Designing a minibinder around a tryptophan on a strand

A tryptophan stands out from a β-strand on the target, a dinitrogenase iron-molybdenum cofactor biosynthesis protein from Eubacteriaceae. Its large, flat ring offers a surface for hydrophobic side chains, and the strand beneath it offers backbone hydrogen bonds. All the structures and binding changes described here came from computation, and none was checked by measurement.

The target sequence: MKIAVSYDQGQVFDHFGKTKQFKVFDTEGKGVKTKWIVDAPEQNKFMLVGFLKGIGADVLICGKIGKDARQMLTDRNIQIFAGVSGDADAAIEHLLQGQLKDDVSAVCTGNM

The starting binder, a 79-residue miniprotein: QRIRSRYYIRVLRLLSEIMSPYGAERGSGKEIRLTGMSETDTEIRLTFEVDGRRRTFRLRIDGDLRRQLDRILDRLFSQ

Modelled complex:
Amino acid sequence: MKIAVSYDQGQVFDHFGKTKQFKVFDTEGKGVKTKWIVDAPEQNKFMLVGFLKGIGADVLICGKIGKDARQMLTDRNIQIFAGVSGDADAAIEHLLQGQLKDDVSAVCTGNM
Amino acid sequence: QRIRSRYYIRVLRLLSEIMSPYGAERGSGKEIRLTGMSETDTEIRLTFEVDGRRRTFRLRIDGDLRRQLDRILDRLFSQ
């Protein structure tokens, strides 16, 4: 399973549409196999969603996310856990233990 | 730090595929930063950071990208 985290300096980043980096985790079962930190493309919903689909992400963990970006990700079979904050590696552990929740009210202004 | 290459997504996808379950031992537990990617007419240049050390590799566009990336990952994790 491939999990992308909207990322800034160890933390889950606050606004999906302004993501500058992703931390990408390849997992098997509850084990983390690899961790990649990569630059995001241009900060617009089409480029960010296209990037996540292009790298084969199954899951996105992020802070706030616009309604349009959420729909675009859902249409592409990418599961979303929005409204997440704190340490990125801790968020992955919560996800793998089934303890991470998607906050559908974590909407940013604008459609990003 | 915007990466400017039309090959960016393809390279990242290949890197992920090569690091599949059969390749997990190479980079197990390591945090790898892809800090640079650019291209010329004939080459792609990749810069990685692992444990604070930067390494730059060249790939031939006219060659097999998967095979070249596989060799790069072997070198990157054999230190």

In the starting model, the binder's Leu15, Met19, Ile32, Phe48 and Leu73 surrounded that tryptophan, the target's Trp36. Binder residues 32 to 34 ran alongside the target strand, pairing backbone to backbone. The binder's first helix also reached a target helix, where Phe51, Gly54 and Ile55 formed a greasy patch. A script chose the mutations, making each in the best binder available at that point.

The first variant changed Ile9 to Phe, and it was predicted to bind worse. Ile9, in the binder's first helix, had rested against the target's Phe51 and Gly54. With the ring in its place, the complex could not be modelled with confidence. The larger side chain may have lacked room in this arrangement, though there were no reliable new contacts to show it.

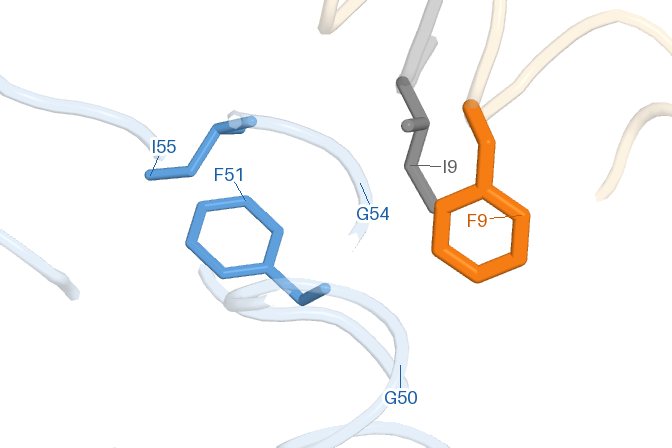
Ile9 to Phe near the target's Gly50, Phe51, Gly54 and Ile55, with the old side chain in gray, the new one in orange and target residues in blue. Throughout, dashed lines are the polar contacts of just the one model drawn; the text follows the consensus of the predictions, so the two can differ.

Next door, Tyr8 to Trp was predicted to diminish binding sharply. The tyrosine had done double duty, leaning on the target's Phe51 while hydrogen bonding to the backbone of the target's Asp39. Tryptophan is bulkier and holds its polar group in a different place, so it probably could not do both jobs. No dependable binding arrangement emerged.

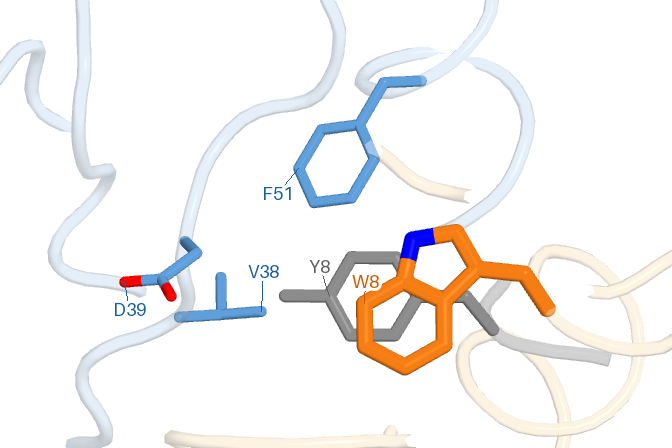
Tyr8 to Trp, with the target's Val38, Asp39 and Phe51.

Changing Glu31 to Arg gave a variant predicted to bind far worse. Glu31 sat in the loop leading into the binder's first strand, where it formed a salt bridge with the target's Lys23 and touched its Ile37. It also lay near the target's like-charged Asp89, but keeping the acid appears to have mattered more than relieving that repulsion. Arginine would bring a positive charge up to the lysine, and the model lost any confident placement of the binder.

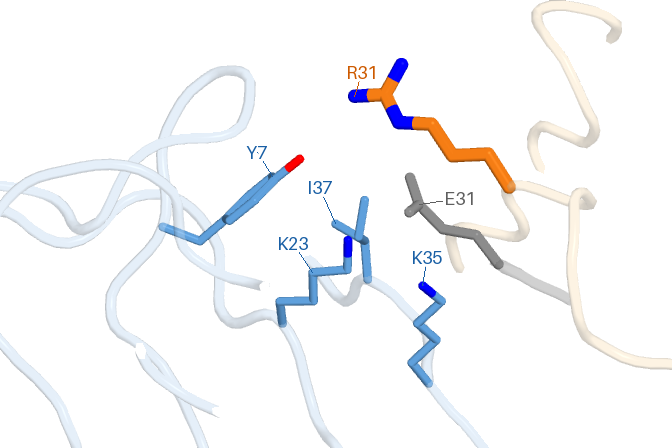
Glu31 to Arg, with the target's Tyr7, Lys23, Lys35 and Ile37.

Leu12 to Ile was predicted to boost binding. In the middle of the first helix, leucine had contacted the target's Val38, Phe51 and Ile55. Isoleucine, which branches closer to the backbone, kept Phe51 and Ile55 but exchanged Val38 for Trp36. Further along, the binder's Ser16 gave up its hydrogen bond to the target's Asp26 and gained bonds to the target's Lys2 and Ile55 backbone, while the binder's Ser20 took over Asp26. The binder's Ile9 lost touch with Gly54, as did its Ile32 with Trp36. Together these shifts suggest that the helix settled into a slightly different seat. This became the best design so far.

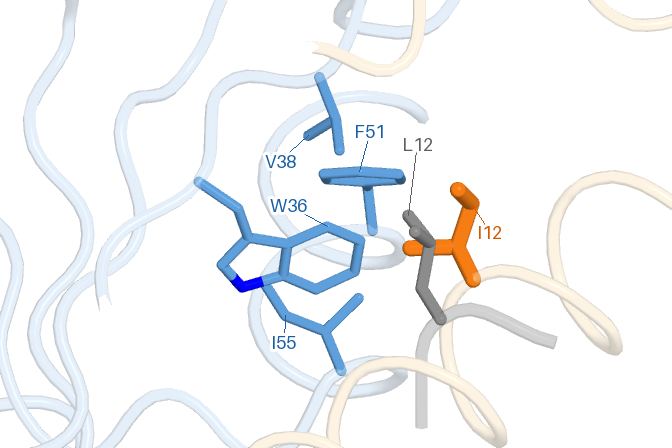
Leu12 to Ile, with the target's Trp36, Val38, Phe51 and Ile55.

With Thr35 changed to Lys, the binder was predicted to bind worse. This threonine, in the binder's first strand, had no lasting contact with the target, and the lysine only grazed the target's Asp39. The contacts did not explain the loss, although threonine generally suits a β-strand better than lysine does.

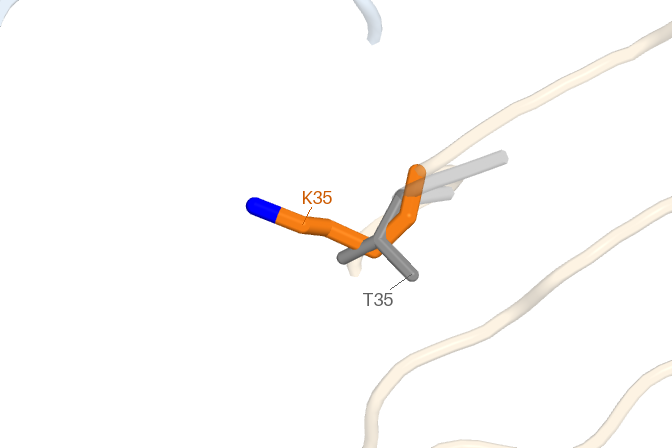
Thr35 to Lys, with no target residue near enough to be drawn.

Ile9 to Phe came up again, now alongside Ile12, and was predicted to bind better. In this background Ile9 had touched only the target's Phe51, whereas the ring reached Pro41, Met47, Gly50 and Phe51. Glycine has no side chain, so it leaves a shallow spot on a helix where a flat ring can lie. The binder's Tyr8 also gained the target's Pro41, its Ile12 traded Trp36 for Gly54, and its Ser16 came against Ile55. The binder's Arg13 and Ser20 lost their contacts with Gly54 and Asp26, respectively.

Only position 12 separated this variant from the first one, so the value of Phe9 depended on its neighbor a helical turn away. Perhaps Ile12 positioned the helix to make room for the ring. Both mutations were carried forward.

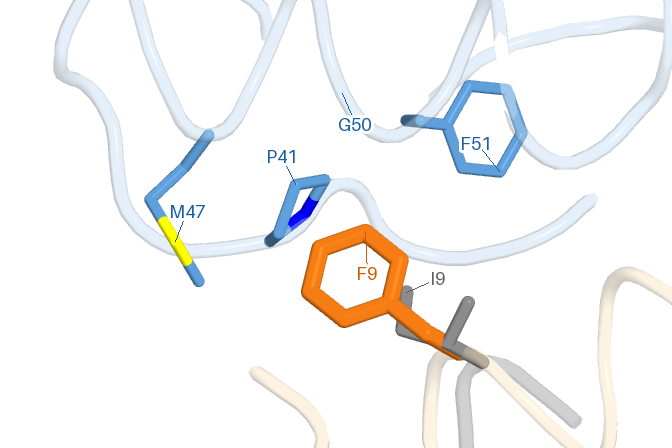
Ile9 to Phe, with the target's Pro41, Met47, Gly50 and Phe51.

In the binder's first strand, Arg33 to Ser was predicted to boost binding. Arginine and serine both lay against the target's Ile37, so the contacts offered no explanation. One possibility is that a long, positive side chain was a burden near a strand region bearing the target's Lys23 and Lys35. Ser33 joined the best design so far.

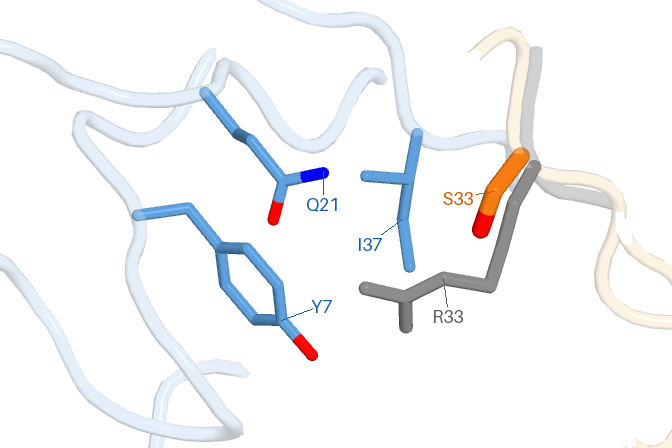
Arg33 to Ser, with the target's Tyr7, Gln21 and Ile37.

Predicted binding diminished when Gly23 became Met. The glycine, in the binder's second helix, had made no consistent contact, and methionine reached the target's Thr34. However, the binder's Phe9 came away from the target's Pro41, and its Ile12 from Gly54 and Ile55. Added bulk at the rim may have levered the first helix off the hydrophobic patch.

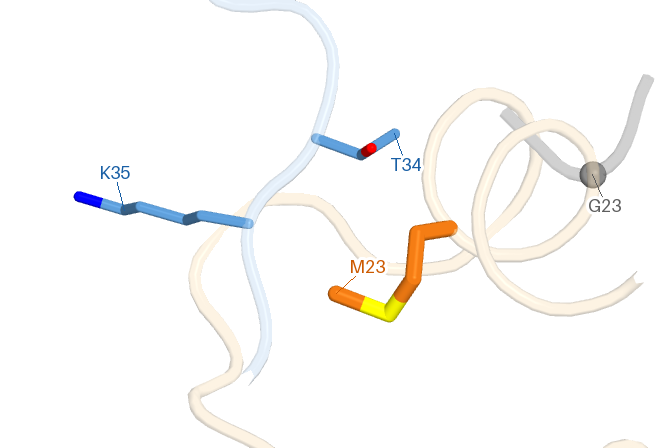
Gly23 to Met, with the target's Thr34 and Lys35 and the old binder laid onto the new pose.

Glu31 to Tyr was predicted to bind much worse. The glutamate had still been paired with the target's Lys23 and resting on its Ile37, and the tyrosine variant yielded no trustworthy complex. Since a neutral ring fared badly just as a positive arginine had, the likeliest common cause was the missing salt bridge, although both replacements were also larger.

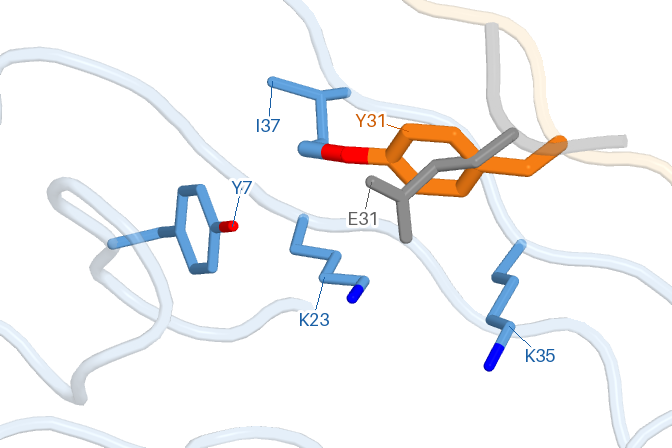
Glu31 to Tyr, with the target's Tyr7, Lys23, Lys35 and Ile37.

Ser20 to Pro left predicted binding about the same. Near the end of the first helix, serine had only brushed the target's Asp26 and Thr34, while proline sat against Asp26. The binder's Ser16 lost its hydrogen bonds to the target's Lys2 and Ile55 backbone, so either the new packing compensated or those bonds contributed little. The best design so far kept its serine.

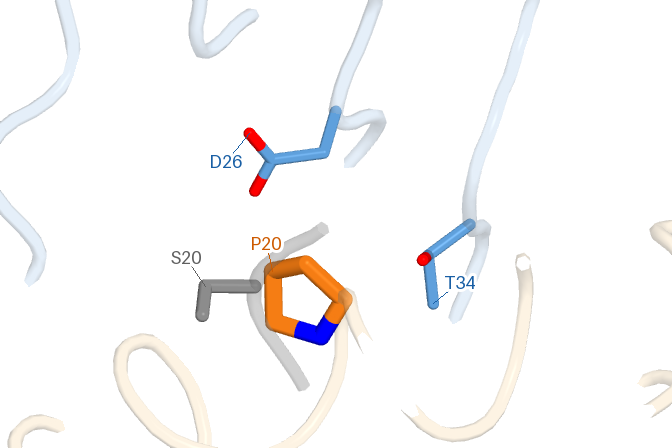
Ser20 to Pro, with the target's Asp26 and Thr34.

Phe9 to Tyr, which added just a hydroxyl group, was predicted to diminish binding. The ring still lay on the target's Met47, Gly50 and Phe51, and the hydroxyl found a hydrogen bond to the Met47 backbone. But the contact with the target's Pro41 disappeared, and the binder's Ile12 left Gly54. A polar group has to shed water to enter an interface, and here the new bond apparently did not repay that cost and the lost packing.

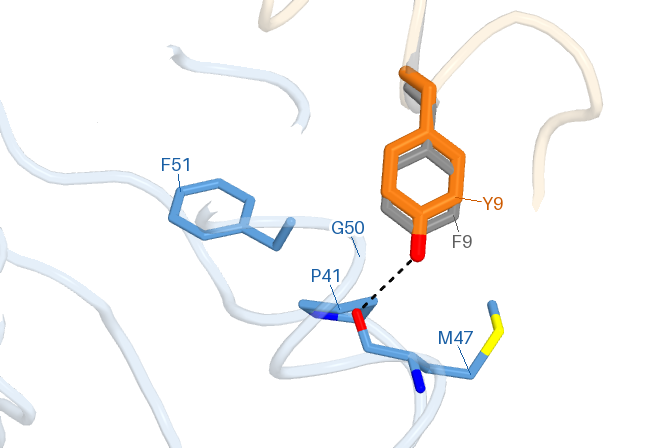
Phe9 to Tyr, with the target's Pro41, Met47, Gly50 and Phe51.

Swapping Glu49 for Arg made no appreciable difference to predicted binding. Neither side chain engaged the target from this position on the binder's second strand, which probably explains why a charge reversal was tolerated here. The mutation was not kept.

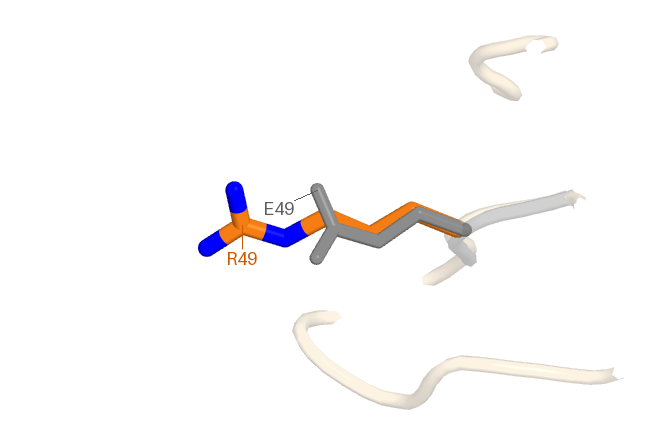
Glu49 to Arg, with no target residue close enough to show.

The variant changing Leu65 to Phe was predicted to bind better. Position 65 lay in the binder's third helix, and neither residue there made steady contact with the target. The change at the interface came elsewhere, as a salt bridge between the binder's Arg2 and the target's Asp39. The larger ring may have adjusted the binder's internal packing, but the contacts did not show how the two were linked. This became the best design so far.

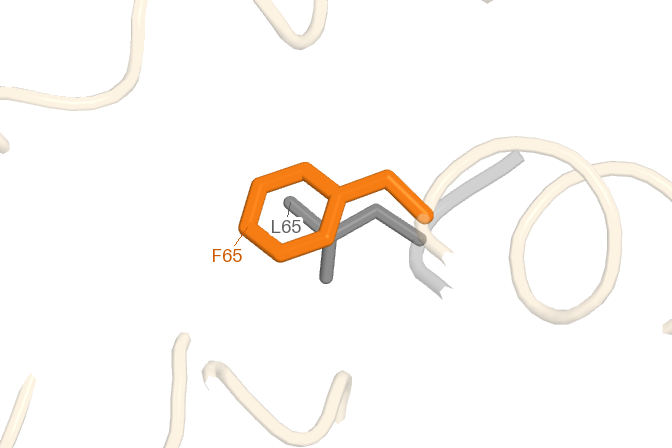
Leu65 to Phe, with no target residue within drawing range.

Ala24 to Phe was predicted to diminish binding. From the second helix, alanine had made glancing contact with the target's Lys33 and Thr34, and phenylalanine packed against Lys33. No other contact changed to account for the result. A flexible, charged lysine may simply be a poor partner for a large hydrophobic ring.

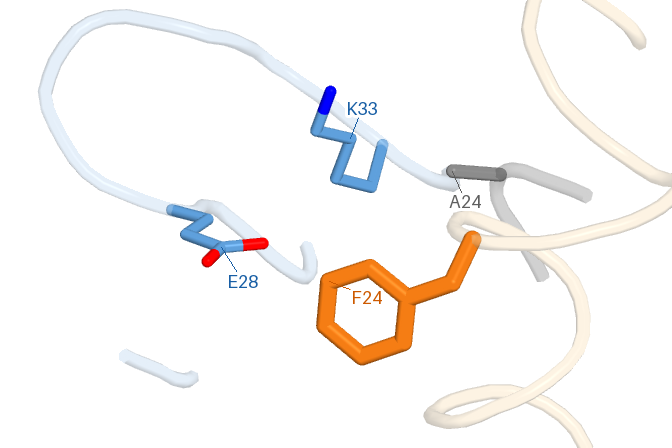
Ala24 to Phe, with the target's Glu28 and Lys33 and the old binder superimposed on the new pose.

Replacing Leu34 with Phe gave a variant predicted to bind worse. Leucine had packed on the target's Val38 while its backbone paired with the target's Ile37 and Asp39. Phenylalanine kept all of this and reached the target's Trp36 too, yet the binder's Arg2 lost its salt bridge to Asp39. The ring may have crowded a space that leucine already filled well.

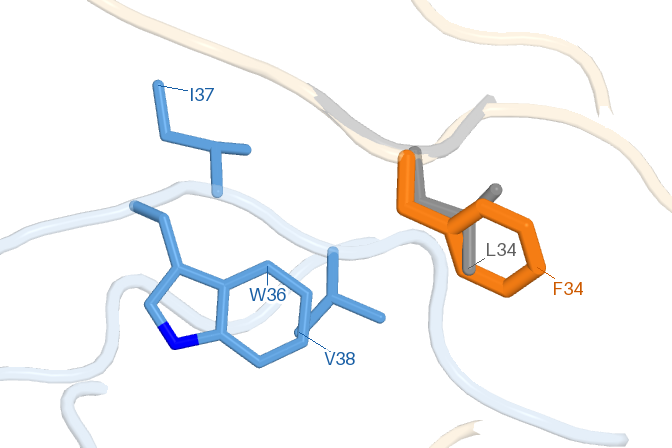
Leu34 to Phe, with the target's Trp36, Ile37 and Val38.

Thr35 to Lys was tried again in the current background, and it was predicted to bind far worse. Threonine now lightly touched the target's Gln21 and Asp39. Lysine made a full salt bridge with Asp39, but the binder's Arg2 lost its own bridge to that residue, and its Ile12 slipped off the target's Gly54. Competition for Asp39 may have deepened the loss. It cannot explain the earlier Lys35 result, which came before the Arg2 bridge existed, so a preference for threonine in this strand fits both cases better.

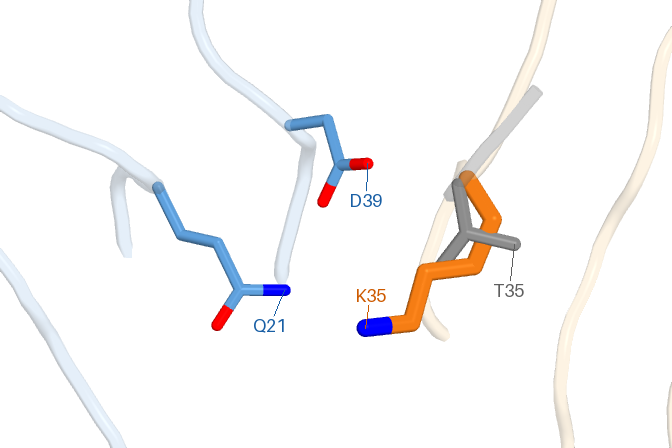
Thr35 to Lys, with the target's Gln21 and Asp39.

The best design overall carried Ile9 to Phe, Leu12 to Ile, Arg33 to Ser and Leu65 to Phe. It was predicted to bind far better than the starting binder, with a confidently modelled interface.

Its sequence: QRIRSRYYFRVIRLLSEIMSPYGAERGSGKEISLTGMSETDTEIRLTFEVDGRRRTFRLRIDGDFRRQLDRILDRLFSQ

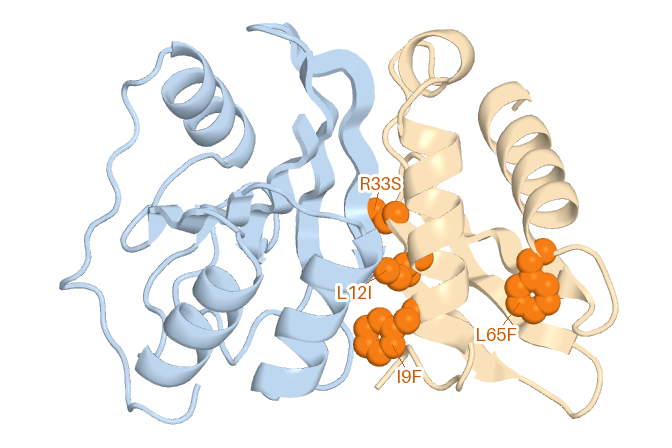
The whole final complex, with the target in pale blue, the binder in pale orange and the side chains that differ from the start as orange spheres.

Against this target, the predictions favor a binder that pairs a strand with the target's Ile37 and Asp39 backbone while laying a helix across its Trp36 and Phe51. On the binder's helix, that means Tyr8 to combine packing with a backbone hydrogen bond, and Phe9 together with Ile12 to cover the target surface from Met47 to Ile55. The binder's Leu15 and Met19 supplied the hydrophobic cover for Trp36, though neither was varied. Along the binder's strand, the predictions favor a small serine at 33, leucine at 34 and threonine at 35. They also favor an acid at binder position 31 facing the target's Lys23, and phenylalanine at 65, which coincided with the binder's Arg2 reaching the target's Asp39.

The predictions argue against giving up Glu31, putting tryptophan at binder position 8 or tyrosine at 9, placing lysine at 35, and adding bulk at 23, 24 or 34. A new contact often came with a lost one elsewhere, so the mutations they favor are those that leave the helix well seated on the target's hydrophobic patch.